# Fitting an antibody Fv to a strand-and-loop surface of RelF

How does an antibody grip a surface that offers so little charge? This site on the antitoxin RelF of Mycobacterium tuberculosis consists of short strands, loops and a little helix, with aliphatic side chains and prolines set among small, neutral polar groups. A binder has to cover the nonpolar surface without leaving buried hydroxyls and amides short of partners.

The target sequence is: MRILPISTIKGKLNEFVDAVSSTQDQITITKNGAPAAVLVGADEWESLQETLYWLAQPGIRESIAEADADIASGRTYGEDEIRAEFGVPRRPH

The starting Fv is: VH: QITLKESGPTLVKPTQTLTLTCTFSGFALTASYDFISWIRQPPGKALEWLASINGGDKKVYNPSLKSRLTVTKDTSKNQVVLTMTNMDPVDTATYYCARLYAMLLRYWGQGTLVTVSS VL: DIQMTQSPSSLSTSVGDRVTITCRASQDISIALAWYQQKPGKAPKLLIYDASSLYSGVASRFSGSGSGTDFTFTISSLQPEDVATYFCQQTLDLVLTFGQGTKLEIK

A model of the two together, with the target as the first chain:
């Protein structure tokens, strides 16, 4: 993770884009000493959006806790049973 | 009003572990570009950075001291804790905590003098 | 690590004089450099960021210049309250490094 003035990035934008794309590092861009923007790799961005999508699903955390308790007690579920119970929607793509 | 204050022992014996607490107010440590940094200054000498911790729990250590340092935080108390092991008389210094906001040390505590002596 | 070398280590001059302090980085740091003032017994105070930008509330007699590896801090007309130690910090890398400091005194 790096925090850089915009003037430092401006002349080397290709280099910084390559860096965030290849290393999953993020760059906070400052203007006049204030944080203004974040440069993040496209794959890292998509991965974060997918995680937020799953965390926003109703009941998913409660169902995980219930499944963990069932495993500890020797109960298990099949794949179809889990899908039916959670009602997990597919992402539009 | 943003303030920071260092607390902990002022006298430590050689080989002991130093634990210092930075208590801050006027902001919450939440952003990735917002760090609490520990910096020390031996009497009459240059500043030496020790460690930093950000709102996302990223920790950065001075490579020459990394094996002796631990930095942690308690966000519910607005506190950051520095632990430094195996203290030696050469570690006698004023220890500061400071807010490193967007790479700039904008607010500093008053500092606490830690003397390491038999 | 980015090493910061500052000169001179001390300086004694008169009220009203122009003061120049230099800082050199061991590698290209673009404009990622800050200057601080530290009065005896006090914590440091930020004066300049991004090599030449004046921090809020700082007197206009303070200025900075440079980019890359060579940087200059200037007090255009020394005032009695400017007696302090001044030092630079590279702001490029999270491994923070400082210049050794310049102790400024009045003759």
């Amino acid at each position: 993770m790096r925090i850089l003035p915009i003037s430092t990035i401006k002349g080397k934008l290709n280099e910084f884009v390559d860096a965030v794309s290849s290393t999953q590092d993020q760059i906070t861009i400052t203007k006049n000493g204030a944080p203004a923007a974040v440069l993040v790799g496209a794959d890292e961005w998509e991965s974060l959006q997918e995680t937020l999508y799953w965390l926003a699903q109703p009941g998913i955390r409660e169902s995980i806790a219930e499944a963990d308790a069932d495993i500890a007690s020797g109960r298990t579920y099949g794949e179809d049973e889990i899908r039916a119970e959670f009602g997990v929607p597919r992402r539009p793509h | 009003q943003i303030t920071l204050k260092e607390s902990g022992p002022t006298l430590v014996k050689p080989t002991q572990t130093l634990t210092l607490t930075c208590t801050f107010s006027g902001f919450a440590l939440t952003a990735s570009y917002d760090f609490i940094s520990w910096i020390r200054q031996p009497p009459g000498k240059a500043l030496e950075w020790l460690a930093s911790i950000n709102g996302g729990d990223k920790k950065v250590y001075n490579p020459s001291l990394k094996s002796r340092l631990t930095v942690t935080k308690d966000t519910s108390k607005n506190q950051v804790v520095l632990t430094m092991t195996n203290m030696d008389p050469v570690d006698t210094a004023t220890y500061y905590c400071a807010r490193l906001y967007a790479m700039l040390l904008r607010y500093w505590g008053q500092g606490t003098l830690v003397t390491v002596s038999s | 690590d980015i090493q910061m070398t500052q000169s001179p280590s001390s300086l004694s001059t008169s009220v009203g004089d122009r003061v120049t302090i230099t800082c050199r980085a061991s590698q290209d740091i673009s404009i990622a450099l800050a200057w601080y003032q530290q009065k005896p017994g006090k914590a440091p105070k930020l004066l300049i960021y991004d090599a030449s930008s004046l921090y809020s509330g700082v007197a206009s007699r303070f200025s900075g210049s440079g980019s890359g590896t060579d940087f200059t801090f200037t007090i255009s007309s020394l005032q009695p309250e400017d007696v302090a130690t001044y030092f630079c910090q590279q702001t490029l890398d999270l491994v923070l490094t400082f210049g050794q400091g310049t102790k400024l005194e009045i003759k």

Heavy- and light-chain residues carry the prefixes H: and L: and are numbered sequentially along each chain, while target residues have no prefix. Each step alters the parent, meaning the best design so far. All structures and changes in binding are computed, not measured.

## Step 1: H:R106->G

Carrying H:R106->G, the binder is predicted to attach to RelF about as firmly as the parent, which stays. The CDR-H3 arginine hydrogen-bonds to the backbone of target G33. Glycine gives that up, and H:F35 also loses target M1. The bond may be worth little, perhaps because water can replace it.

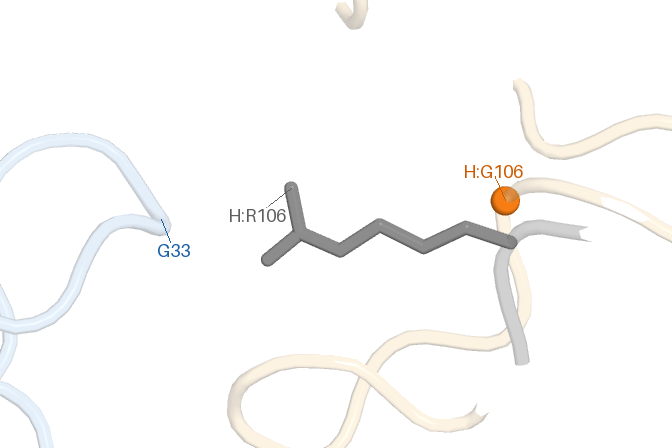
H:R106->G beside target G33, with the old side chain in gray, the new in orange and target residues in blue. Throughout, dashed lines are the polar contacts of just the one model drawn; only those that persist from model to model count as bonds in the text.

## Step 2: H:S32->P, H:G56->N and L:S53->N

This triple mutant is expected to bind less avidly than the parent and is dropped. In CDR-H1, H:S32 grazes target M1 and T28, whereas proline grazes only M1. The other two positions, in CDR-H2 and CDR-L2, make no steady contact before or after, and H:K58 leaves M1. Proline might strain the loop, but no single substitution can be blamed.

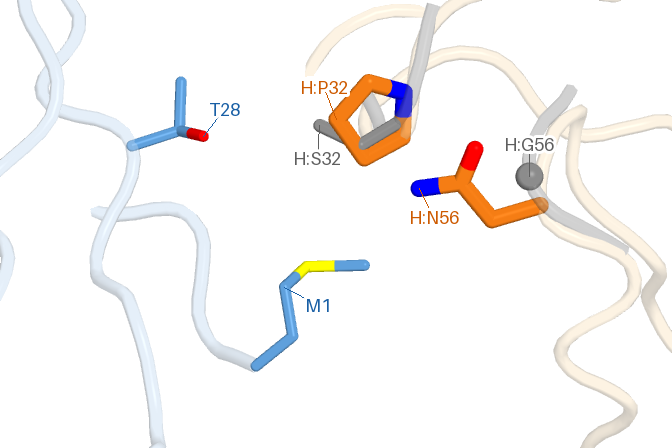
H:S32->P and H:G56->N, with target M1 and T28.

## Step 3: L:Y49->T

The binder bearing L:Y49->T is predicted to engage RelF far less tightly, so tyrosine stays. This framework residue lies against target N32 and G33 and hydrogen-bonds to the N32 backbone. With threonine, the complex cannot be modelled reliably. Threonine also has a hydroxyl, but presumably lacks the reach and flat face needed to hold that loop.

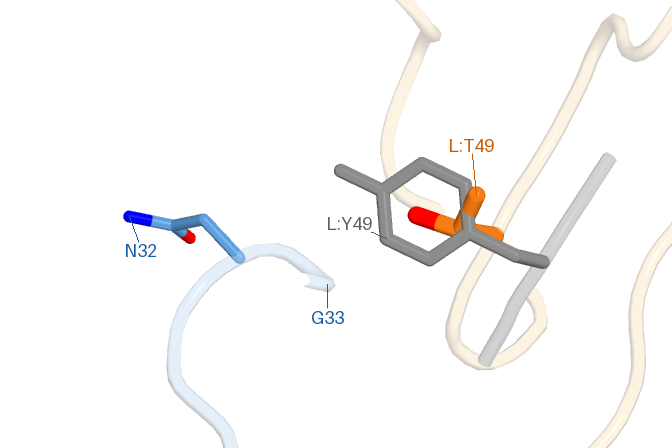
L:Y49->T, with target N32 and G33.

## Step 4: H:S32->L

H:S32->L has essentially no predicted effect on binding and is not kept. Leucine brushes target M1 and Q26, where serine brushes M1 and T28, and H:K58 again leaves M1. The position seems too peripheral to bury the extra hydrocarbon.

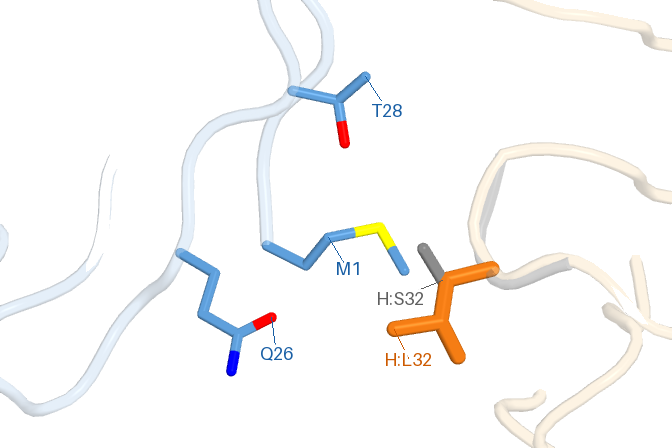
H:S32->L, with target M1, Q26 and T28.

## Step 5: H:Y33->W

With H:Y33->W, the binder is expected to attach slightly more firmly, and it becomes the parent. Both aromatics reach from CDR-H1 to the same strand residues of the target, I3, T28 and P35. The broader indole probably covers this largely nonpolar patch a little more completely.

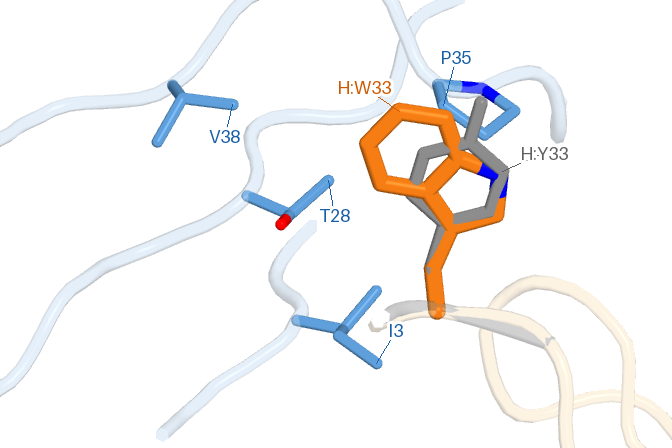
H:Y33->W, with target I3, T28, P35 and V38.

## Step 6: L:A32->V

The L:A32->V mutant is predicted to bind more avidly than the parent and is carried forward. Alanine at this CDR-L1 position has no lasting contact, while valine reaches the ring of target P5, already bordered by L:I31 and L:D50. Burying more of that proline appears to outweigh the loss of the contact between L:L92 and target L4.

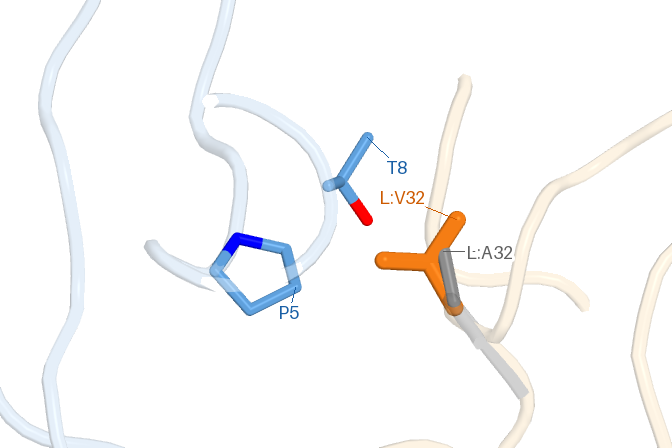
L:A32->V, with target P5 and T8.

## Step 7: H:F35->M

In the prediction, the binder bearing H:F35->M engages RelF about as tightly as the parent, which is retained. The CDR-H1 phenylalanine rests against target M1. Methionine only skims it, and H:K58 loses it too. Contacts with this terminal residue seem cheap to give up, perhaps because it is mobile.

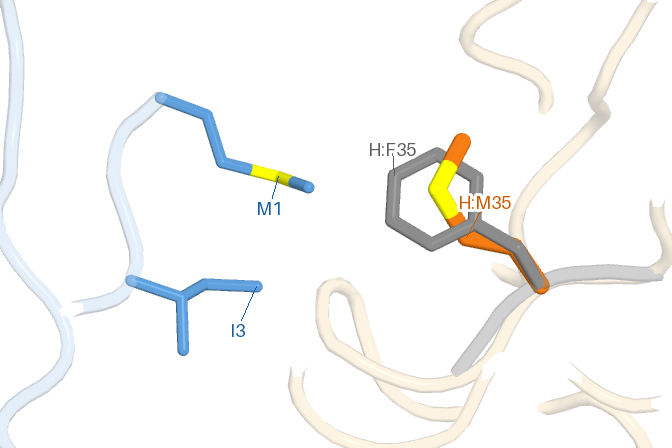
H:F35->M, with target M1 and I3.

## Step 8: H:W33->L

H:W33->L is computed to be strongly unfavorable and is discarded. Leucine still meets target I3, T28 and P35, and adds M1. The pose changes, however: H:T30 and H:A31 now lie against target Y77, H:T30 hydrogen-bonds to it, and H:K58 leaves M1. The new contacts do not rescue the design, and I suspect a branched side chain cannot seat the Fv as a broad ring does.

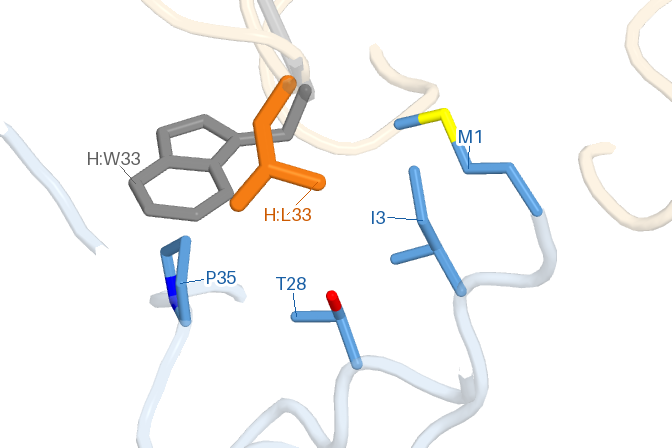
H:W33->L, with the old binder laid onto the new pose beside target M1, I3, T28 and P35.

## Step 9: H:Y101->I

Carrying H:Y101->I, the binder is predicted to attach less firmly, and the parent stands. The CDR-H3 tyrosine sits against target P35, whereas isoleucine finds no steady partner. Aromatic faces pair well with the C–H groups of proline rings, so losing that pairing is a plausible cause.

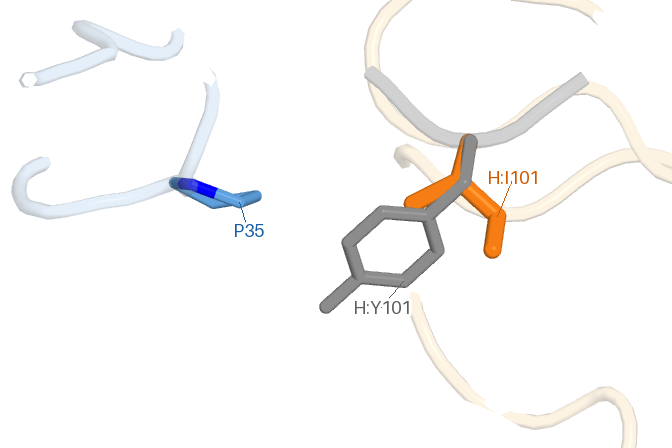
H:Y101->I, with target P35.

## Step 10: H:R106->N

The H:R106->N mutant is expected to bind slightly less avidly and is set aside. The shorter asparagine loses the hydrogen bond to target G33, and H:W33 comes away from target I3. Since glycine loses the same bond without penalty in an earlier parent, the disturbed tryptophan is the likelier explanation.

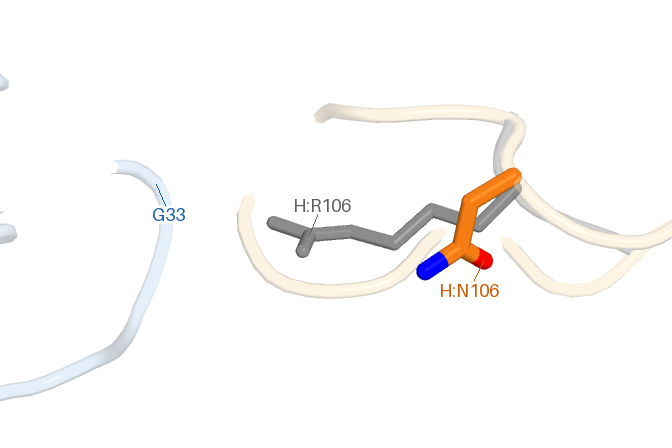
H:R106->N, with target G33.

## Step 11: H:W33->H

The binder bearing H:W33->H is modelled as engaging RelF less tightly, so tryptophan stays. Histidine keeps target I3 and P35 but loses T28, and a new salt bridge between L:D28 and target K12 does not make up the difference. Aromaticity alone seems insufficient here, imidazole being smaller and more polar than indole.

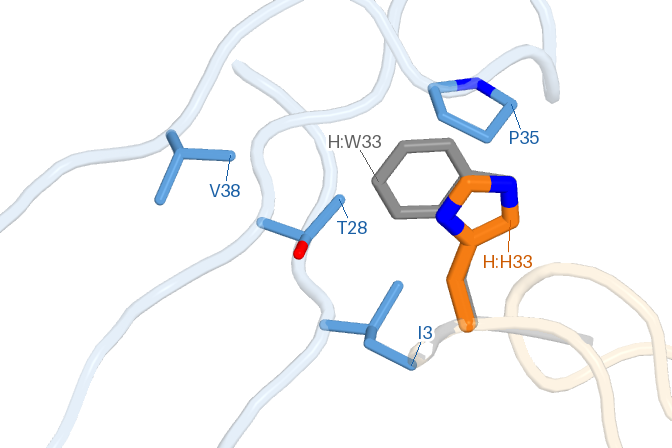
H:W33->H, with target I3, T28, P35 and V38.

## Step 12: L:S30->N

L:S30->N is predicted to be about neutral, leaving the parent unchanged. Serine and asparagine at this CDR-L1 position both touch target T8, in the helix, and hydrogen-bond to it. One small polar group apparently stands in for the other.

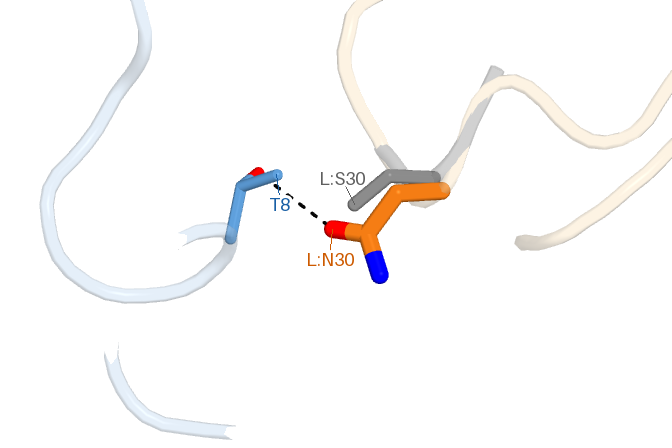
L:S30->N, with target T8.

## Step 13: H:W33->T, H:A102->Q and H:M103->I

With these three substitutions, the binder is expected to attach far less firmly, and none is kept. In the parent, H:W33 covers target I3, T28 and P35, while CDR-H3 places H:A102 against P35 and H:M103 against I3. The mutant yields no trustworthy pose. Losing the indole is a likely contributor, given steps 8 and 11, but the cost of the two CDR-H3 changes cannot be separated from it.

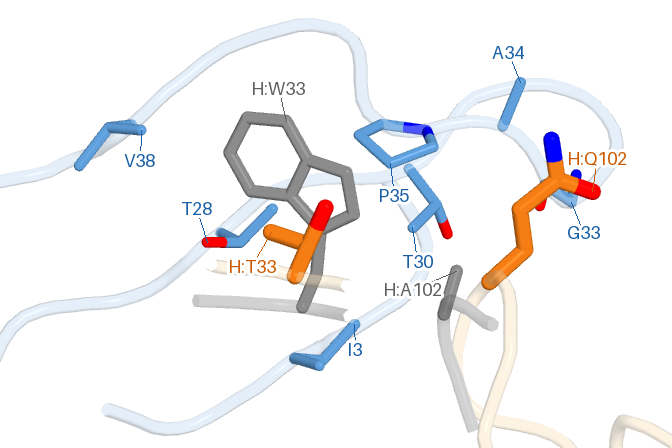
H:W33->T and H:A102->Q, with target residues including I3, T28, T30 and P35.

## Step 14: H:A28->S, L:S30->D and L:S53->N

This triple mutant is predicted to bind slightly more avidly and becomes the parent. Aspartate preserves serine's contact and hydrogen bond with target T8, while the other two positions make no steady contact in either form. A carboxylate may accept a stronger bond from the threonine hydroxyl, but the unchanged contacts do not explain the gain, and it belongs to the three substitutions together.

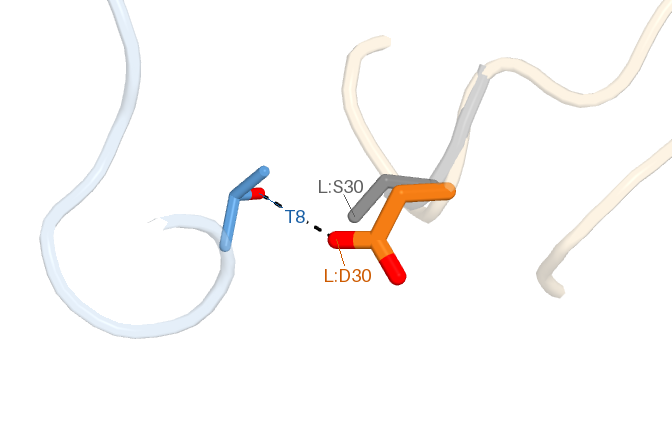
L:S30->D, with target T8.

## Step 15: H:R106->Y

The binder bearing H:R106->Y is computed to engage RelF slightly less tightly and is not kept. Tyrosine retains the backbone hydrogen bond to target G33, and H:F35 picks up target M1. However, H:W33 loses target I3, L:I31 loses target P5, and L:Y49 loses its bond to target N32. As with asparagine, the cost seems to come from unsettling other contacts.

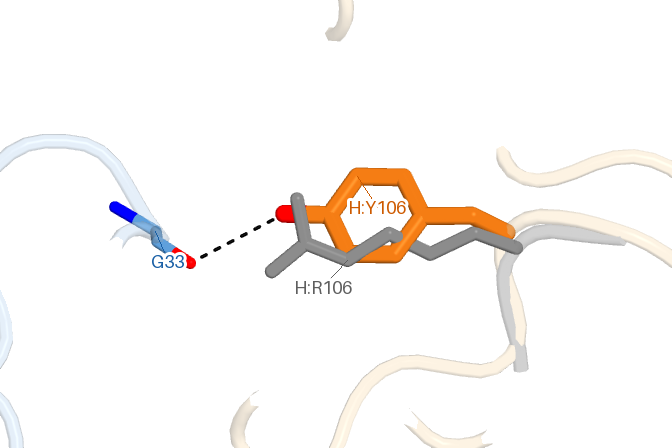
H:R106->Y, with target G33.

## The design with H:A28->S, H:Y33->W, L:S30->D, L:A32->V and L:S53->N

The best design overall comes from step 14. Its predicted binding is far better than that of the starting Fv, though the modelled interface carries only moderate confidence.

Its sequence is: VH: QITLKESGPTLVKPTQTLTLTCTFSGFSLTASWDFISWIRQPPGKALEWLASINGGDKKVYNPSLKSRLTVTKDTSKNQVVLTMTNMDPVDTATYYCARLYAMLLRYWGQGTLVTVSS VL: DIQMTQSPSSLSTSVGDRVTITCRASQDIDIVLAWYQQKPGKAPKLLIYDASNLYSGVASRFSGSGSGTDFTFTISSLQPEDVATYFCQQTLDLVLTFGQGTKLEIK

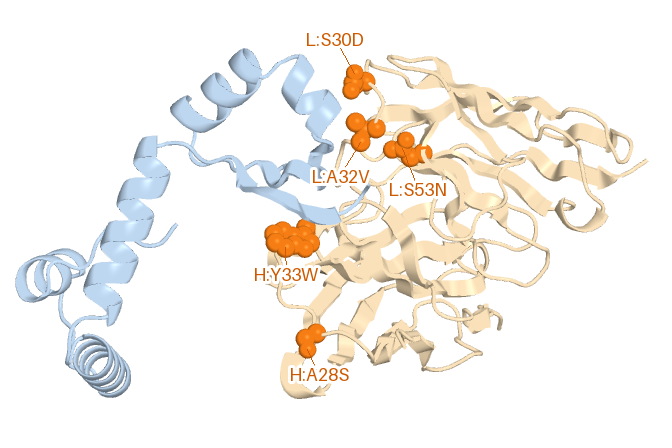
The whole final complex, with RelF in pale blue, the binder in pale orange and side chains that differ from the start as orange spheres.

## What RelF wants from a binder

The predictions favor a broad aromatic over target I3, T28 and P35. H:W33 serves best, with tyrosine slightly behind, histidine plainly worse and leucine far worse. They also favor covering both target prolines, with the ring of H:Y101 at P35 and the compact hydrophobe L:V32 at P5. H:A102 and H:M103 complete the nonpolar patch, although neither is tested alone.

Among the polar contacts, the predictions favor keeping the framework residue L:Y49 against the target's N32–G33 loop. Target T8 accepts serine, asparagine or aspartate as a hydrogen-bonding partner, and the best design uses L:D30. The bond from H:R106 to target G33 looks dispensable, but no replacement tried improves on arginine, and changes near target M1 bring no gain.

The changes to avoid are trading H:W33, H:Y101 or L:Y49 for smaller side chains, and substitutions elsewhere that loosen the tryptophan's hold on target I3.